Researcher: The target is a CBS domain-containing protein from an Elusimicrobiota bacterium: MICPDCAHVNIDGADNCEECNTDLSAVCAAPQGLTKKIIEGTIADLQPRDAITVDPRQSIPDVIKLMREKKTGCILVVENGDVSGIMTERDLLFGVAGVKDPEDADMMALMHPDPVCLKEDDPVSFAFHHMSVGGFRHIPILRQSGTLGMISARDLLSYLSPPK

The starting binder is a nanobody: QVQLQESGGGLVQAGGSLRLSCAVSGITFSTYAFYWYRQAPGKQRELVAIIFIDGIRMYADSAKGRFTISRDNTKNTVYLQMDNLKPEDTAVYYCNAFRGTGDYWGQGTQVTVSS

Computed backbone of the complex, before any changes:
Amino acid sequence: MICPDCAHVNIDGADNCEECNTDLSAVCAAPQGLTKKIIEGTIADLQPRDAITVDPRQSIPDVIKLMREKKTGCILVVENGDVSGIMTERDLLFGVAGVKDPEDADMMALMHPDPVCLKEDDPVSFAFHHMSVGGFRHIPILRQSGTLGMISARDLLSYLSPPK
Amino acid sequence: QVQLQESGGGLVQAGGSLRLSCAVSGITFSTYAFYWYRQAPGKQRELVAIIFIDGIRMYADSAKGRFTISRDNTKNTVYLQMDNLKPEDTAVYYCNAFRGTGDYWGQGTQVTVSS
Repeated sequence: MICPDCAHVNIDGADNCEECNTDLSAVCAAPQGLTKKIIEGTIADLQPRDAITVDPRQSIPDVIKLMREKKTGCILVVENGDVSGIMTERDLLFGVAGVKDPEDADMMALMHPDPVCLKEDDPVSFAFHHMSVGGFRHIPILRQSGTLGMISARDLLSYLSPPK
Repeated sequence: QVQLQESGGGLVQAGGSLRLSCAVSGITFSTYAFYWYRQAPGKQRELVAIIFIDGIRMYADSAKGRFTISRDNTKNTVYLQMDNLKPEDTAVYYCNAFRGTGDYWGQGTQVTVSS
């Protein structure tokens, strides 16, 4: 079993990683069929989509319009080529509710710190760990094309759903 | 034959700077994303920085504000500028190339930061 935080190889059924003490029990508790998909699958199987990026100087209403046009619930904030943070549609709505004028909402104050970036050839168990234990609903992905992608908790749930 | 050759490591005092270079051959450099990993003795590898093919960059929290990844497509070289170095930055640093089924690793360069 590969630790999703440090990549150390642990024995199957380990409760905690022997190198970094990360809790592994959530992966081990999965049903047999789900356990197989989590252990053997790669993030490529989740079919990461293009990440949608915005500049922090763009207005919140324009960002919401872009999210609707691109049919995404999540964007990455990129300033001068550097990823500064991640925001969901929910984060944007909370930001608007906190100000008198939506144009005055501060994107830099609303965004969350970058989650870890995973690769398409990483095991699905890494995505499962970060979403279930780390509480993330979206994870940036280094895609096999060399571009920045994104997966969501919905993508993971769809992957884990049994075929009929 | 794909080759990644890191250089620029060495011994430096805390607060100092180093610039790592990664010379790449055997691939179409501009079509690959690159990243730096590091591994301290007795620790697992950890991601330090990524540069995507479109130039977007992402950093681990431990590197933000101190390290800068860059690429020069004309020299087929990836760089890691490391400023304000700390003893906990002591590790072997690996340059890596990623595209498709290719996930190529260099041999690493040692960085040692003395207090």

With each chain numbered sequentially, how does it sit?

Modeller: Its CDR2 pairs backbones with target Gly81, Val83 and Gly146, and covers Leu142 and Leu148. CDR1 and CDR3 meet target Lys119, and CDR3 reaches Asp121 and Gln144. All structures and binding effects here are computed, not measured.

Researcher: Take Tyr35→Arg in CDR1 with Phe98→Leu in CDR3. Both rings lie against target Lys119 and Leu142, and Tyr35 hydrogen-bonds to that lysine. What's the verdict?

Modeller: Unfavorable: predicted binding is far weaker, and no reliable pose emerges. Arginine may repel Lys119 while leucine covers less surface.

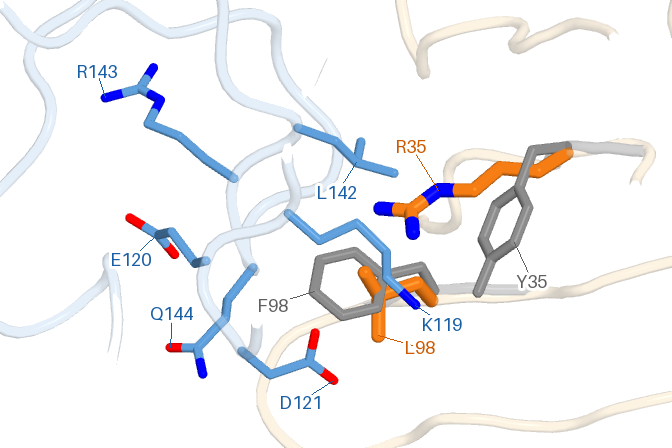
Tyr35→Arg and Phe98→Leu overlaid near target Lys119 and Leu142, with old side chains gray, new ones orange and target residues blue. The close-ups each come from a single predicted structure, whose polar contacts are dashed; a bond that most other predictions lack is treated as absent in the text.

Researcher: In CDR2, Tyr59 only grazes target Asp82. Does Tyr59→Lys reduce the hold?

Modeller: No, the modelled hold becomes firmer, making this the incumbent. Lysine also just brushes Asp82, and binder Tyr35 and Asp103 lose their polar links to target Lys119. Charge attraction might help, but the contacts don't explain the gain.

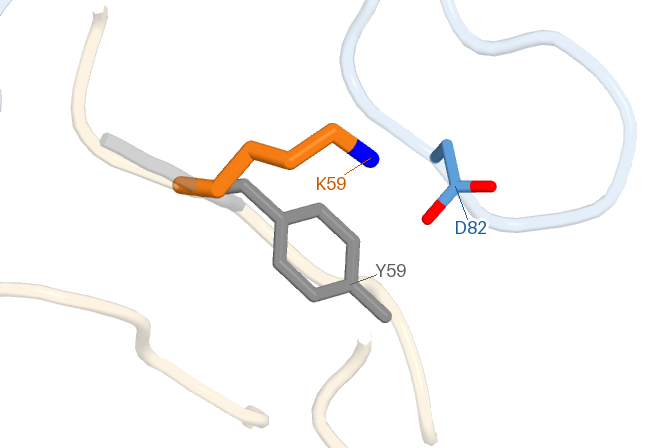
Tyr59→Lys beside target Asp82.

Researcher: Phe98 rests on target Lys119, Asp121 and Leu142 through Gln144, while Thr101 skims Gln144. Before I order Phe98→Tyr with Thr101→Gln, does the pair hurt binding?

Modeller: No, it's predicted to help, and both carry forward. Tyrosine keeps the packing and adds hydrogen bonds to Asp121 and the backbone of Glu120 and Asp121. Gln101 stays peripheral, so the hydroxyl is the likelier cause, though it isn't isolated.

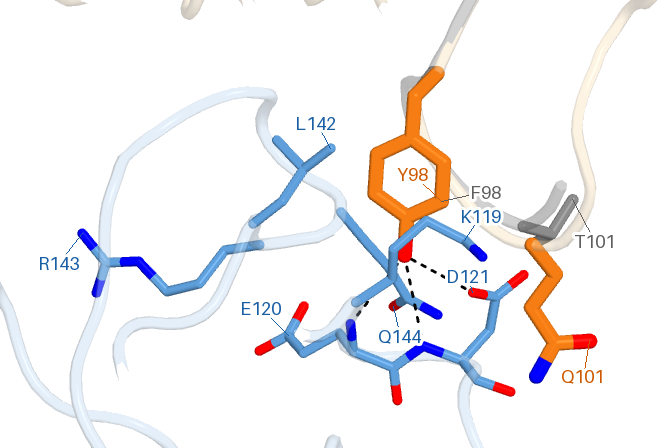
Phe98→Tyr and Thr101→Gln near target Glu120, Asp121 and Gln144.

Researcher: CDR2's Phe52 covers target Leu142, Thr147 and Leu148, and Tyr98 has those new bonds. Your verdict on Phe52→Leu with Tyr98→Trp?

Modeller: Unfavorable: weaker computed binding. Leu52 touches Gly146 and Leu148, and Trp98 still bonds to Asp121 but loses the backbone bonds. Neither reaches Leu142, which may contribute.

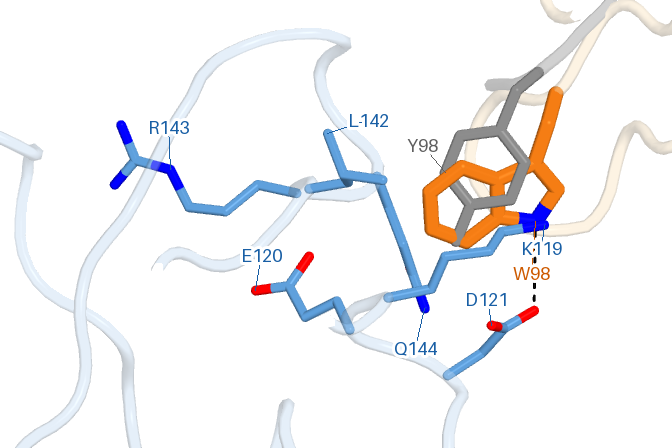
Tyr98→Trp among target Lys119, Asp121 and Arg143.

Researcher: Nearby Ile56 shares target Leu148 with Phe52. Does Phe52→Asp with Ile56→Lys loosen the hold?

Modeller: Yes, drastically, in the prediction, with no trustworthy pose. Charged groups probably pay dearly for shedding water against this greasy patch.

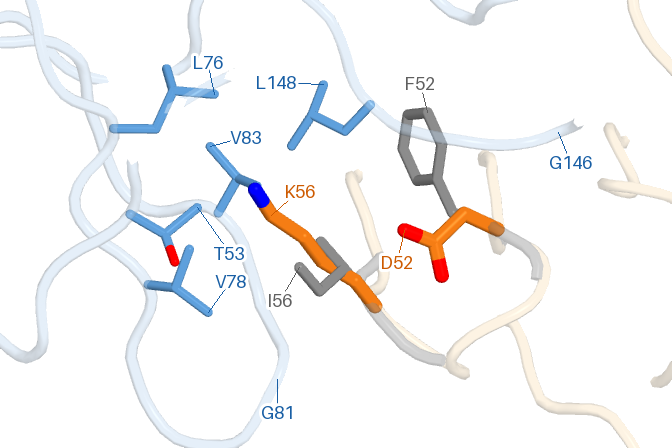
Phe52→Asp and Ile56→Lys overlaid near target Val83, Gly146 and Leu148.

Researcher: Would Phe52→Ile with Asp103→Gly hurt? Phe52 spans that patch, and CDR3's Asp103 sits near the like-charged target Asp121.

Modeller: Yes, predicted binding suffers badly. Ile52 keeps Thr147 and Leu148 but misses Leu142, Gly103 makes no lasting contact, and binder Tyr98 loses its bonds to the target backbone. A smaller side chain and a floppier loop may outweigh any relief from repulsion.

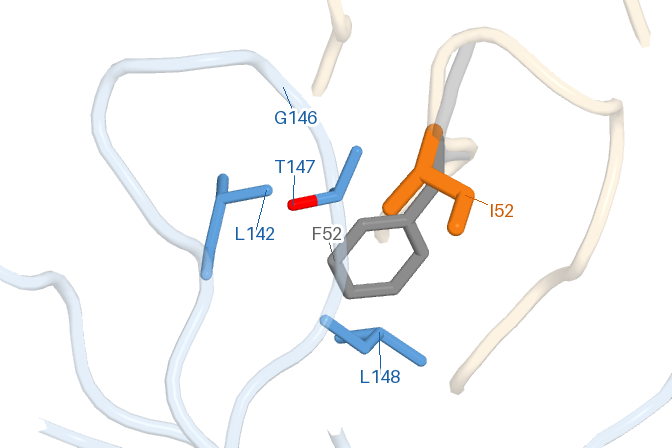
Phe52→Ile beside target Leu142, Thr147 and Leu148.

Researcher: Lys59 now has no stable contact, while Tyr98 bonds around target Asp121. What's the verdict on reverting both, Lys59→Tyr and Tyr98→Phe?

Modeller: Unfavorable: modelled binding weakens. Tyr59 grazes Asp82 again, and Phe98 keeps most of the packing without the hydrogen bonds. That fits a useful hydroxyl, although position 59 may matter too.

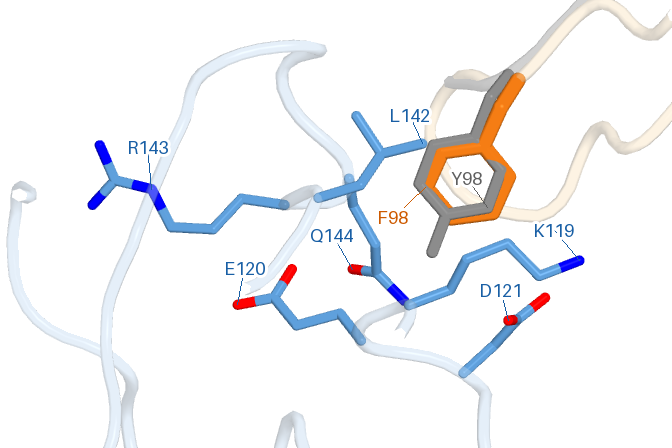
Tyr98→Phe near target Glu120 and Asp121.

Researcher: Does Lys59→Asp with Gly100→Thr reduce the hold? Lys59 lacks a steady partner, and CDR3's Gly100 pairs backbones with target Gln144.

Modeller: Yes, the predicted hold drops sharply, leaving no dependable pose. Aspartate could repel target Asp82, and branched threonine may not suit a backbone shape that glycine allows.

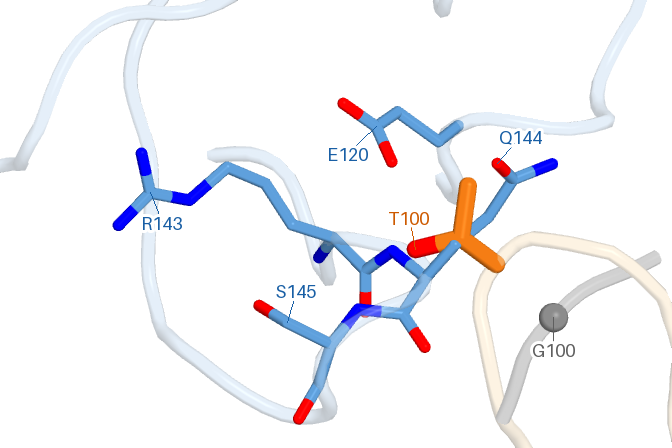
Gly100→Thr overlaid near target Arg143, Gln144 and Ser145.

Researcher: Tyr98 and the backbone of Gly102 both hydrogen-bond to target Asp121. If I order Tyr98→Arg with Gly102→Phe, does binding suffer?

Modeller: Yes, heavily, as computed. Arg98 forms a salt bridge with Asp121 and touches Lys119, but leaves Leu142 through Gln144. Phe102 finds no consistent partner. The bridge apparently can't replace the lost packing and hydrogen bonds.

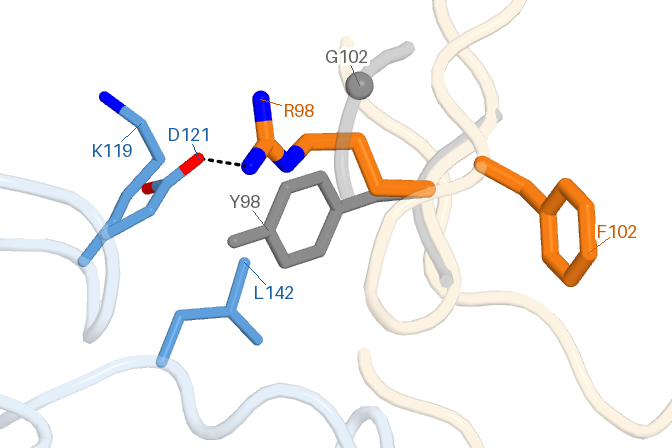
Tyr98→Arg and Gly102→Phe near target Lys119, Asp121 and Leu142.

Researcher: Tyr35 leans on target Lys119 and Leu142, and CDR3's Arg99 hardly meets Gln144. The verdict on Tyr35→Pro with Arg99→Ser?

Modeller: Favorable: stronger predicted binding, and a new incumbent. Pro35 keeps Leu142, and Ser99 remains marginal. Binder Ala33 now reaches Leu142, framework Tyr37 meets Lys119, and framework Lys64 bonds to target Ser84's backbone. Less bulk may let the surfaces settle together, but neither swap is tested alone.

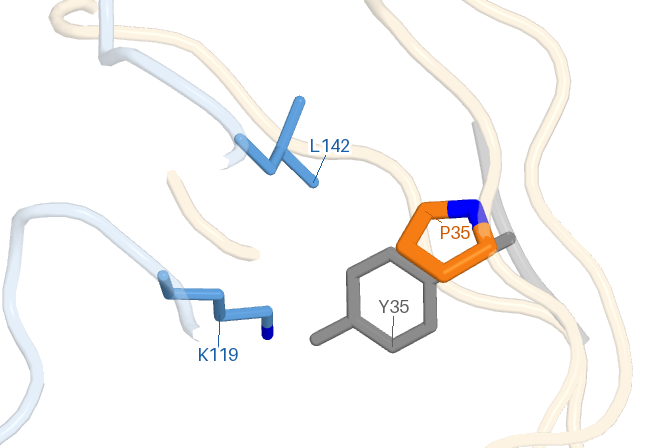
Tyr35→Pro beside target Lys119 and Leu142.

Researcher: CDR2's Arg57 forms a salt bridge with target Asp82, bonds to Asn80's backbone, and pairs backbones with Gly81 and Val83. Does Arg57→Gln weaken the hold?

Modeller: Yes, the modelled hold is greatly reduced, with no credible pose. Shorter, neutral glutamine can't make the salt bridge, and probably can't sustain the surrounding network.

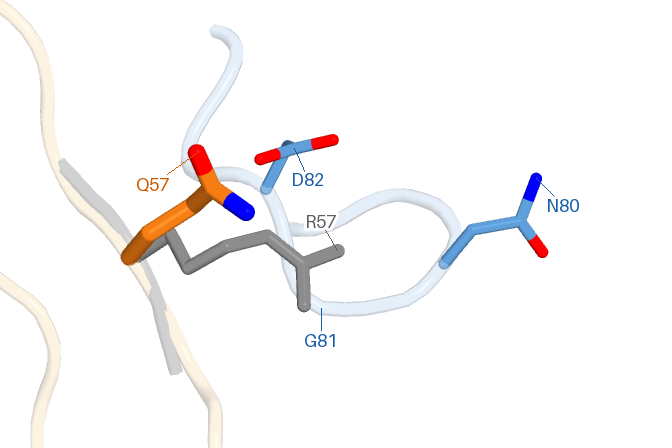
Arg57→Gln overlaid near target Asn80, Gly81 and Asp82.

Researcher: Arg57→Lys keeps the charge facing Asp82. Does that hurt?

Modeller: Yes, predicted binding suffers severely. The pose shifts, Lys57 holds no stable contact, and binder Lys64 loses its salt bridge to target Asp114. Charge alone seems insufficient: the site likely needs arginine's reach and flat, hydrogen-bonding tip.

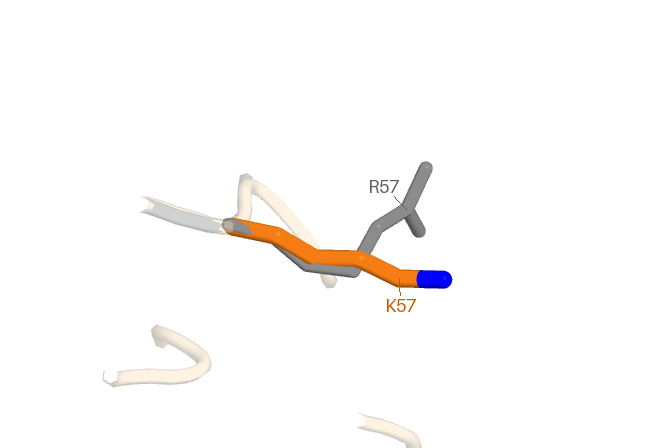
Arg57→Lys, with no target residue near enough to draw.

Researcher: Pro35 and Phe52 both touch target Leu142. What's the verdict on Pro35→Tyr with Phe52→His?

Modeller: Unfavorable: much weaker computed binding, in a different pose. Tyr35 lands on target Arg90 and Phe94, while His52 meets Leu110 and bonds to Ala109's backbone. Tyr35 fitted the original pose earlier, so polar histidine is the stronger suspect.

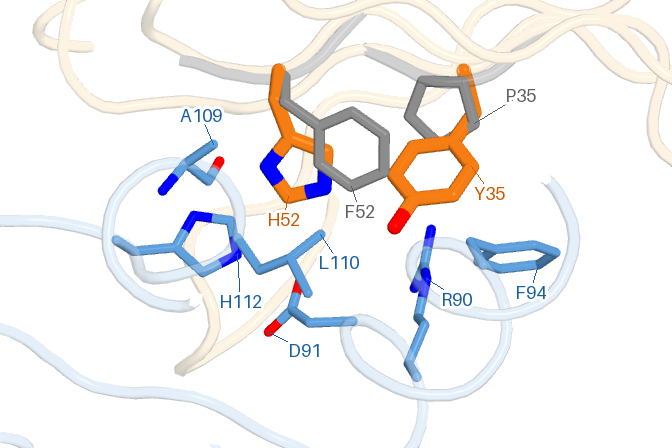
Pro35→Tyr and Phe52→His near target Arg90, Phe94, Ala109 and Leu110.

Researcher: CDR2's Ile53 pairs backbones with target Gly146 and touches Thr147, while Tyr98 bonds to Asp121. Does Ile53→Phe with Tyr98→Gln reduce the hold?

Modeller: Yes, steeply, the prediction says, and no convincing pose remains. Glutamine lacks the ring's broad face, and phenylalanine may crowd the backbone pairing.

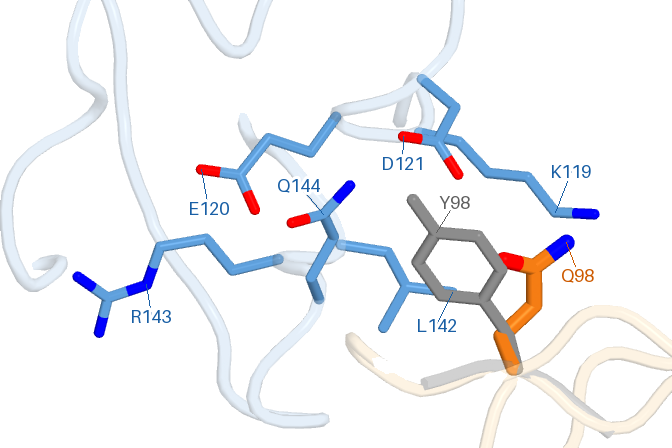
Tyr98→Gln overlaid near target Lys119, Asp121 and Leu142.

Researcher: Phe52 and Ile53 together cover target Leu142 and Gly146 through Leu148. Before I order Phe52→Arg with Ile53→Thr, do they hurt binding?

Modeller: Yes, predicted binding falls a long way, with no settled pose. Both add polarity where nonpolar packing seems preferred.

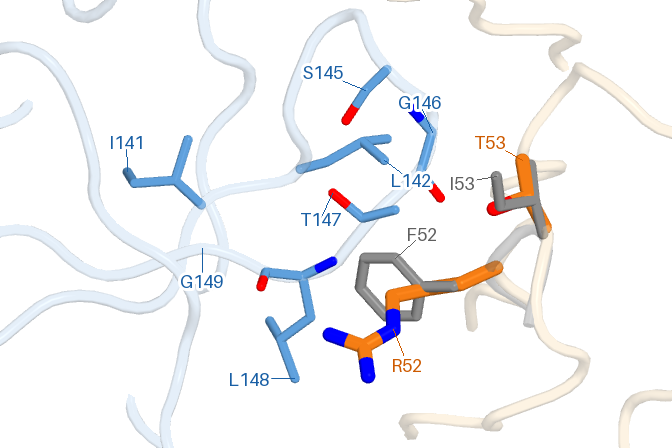
Phe52→Arg and Ile53→Thr overlaid near target Leu142, Gly146 and Leu148.

Researcher: Which design comes out best?

Modeller: The incumbent, carrying Tyr35→Pro, Tyr59→Lys, Phe98→Tyr, Arg99→Ser and Thr101→Gln. Its interface is confidently modelled, and its predicted binding is far better than the start's: QVQLQESGGGLVQAGGSLRLSCAVSGITFSTYAFPWYRQAPGKQRELVAIIFIDGIRMKADSAKGRFTISRDNTKNTVYLQMDNLKPEDTAVYYCNAYSGQGDYWGQGTQVTVSS

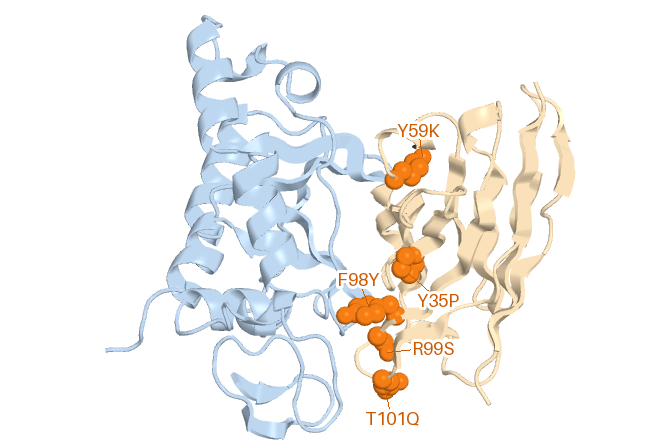
The final complex, with the target pale blue, the binder pale orange and changed side chains as orange spheres.

Researcher: So what does this target want?

Modeller: The predictions favor arginine at binder position 57, facing target Asn80 through Val83, where even lysine falls short. They favor phenylalanine at 52 over target Leu142 and Leu148, and tyrosine at 98, combining packing with hydrogen bonds to Asp121. Variants replacing Phe52 or Tyr98 all fare worse, though always with a second swap.

More tentatively, they favor keeping Ile53 and Gly100 paired with the target backbone, lysine at 59, and compact Pro35 with Ser99. They argue against charged or polar groups on the leucine patch, bulk in place of the CDR3 glycines, and trading a well-seated ring for a salt bridge.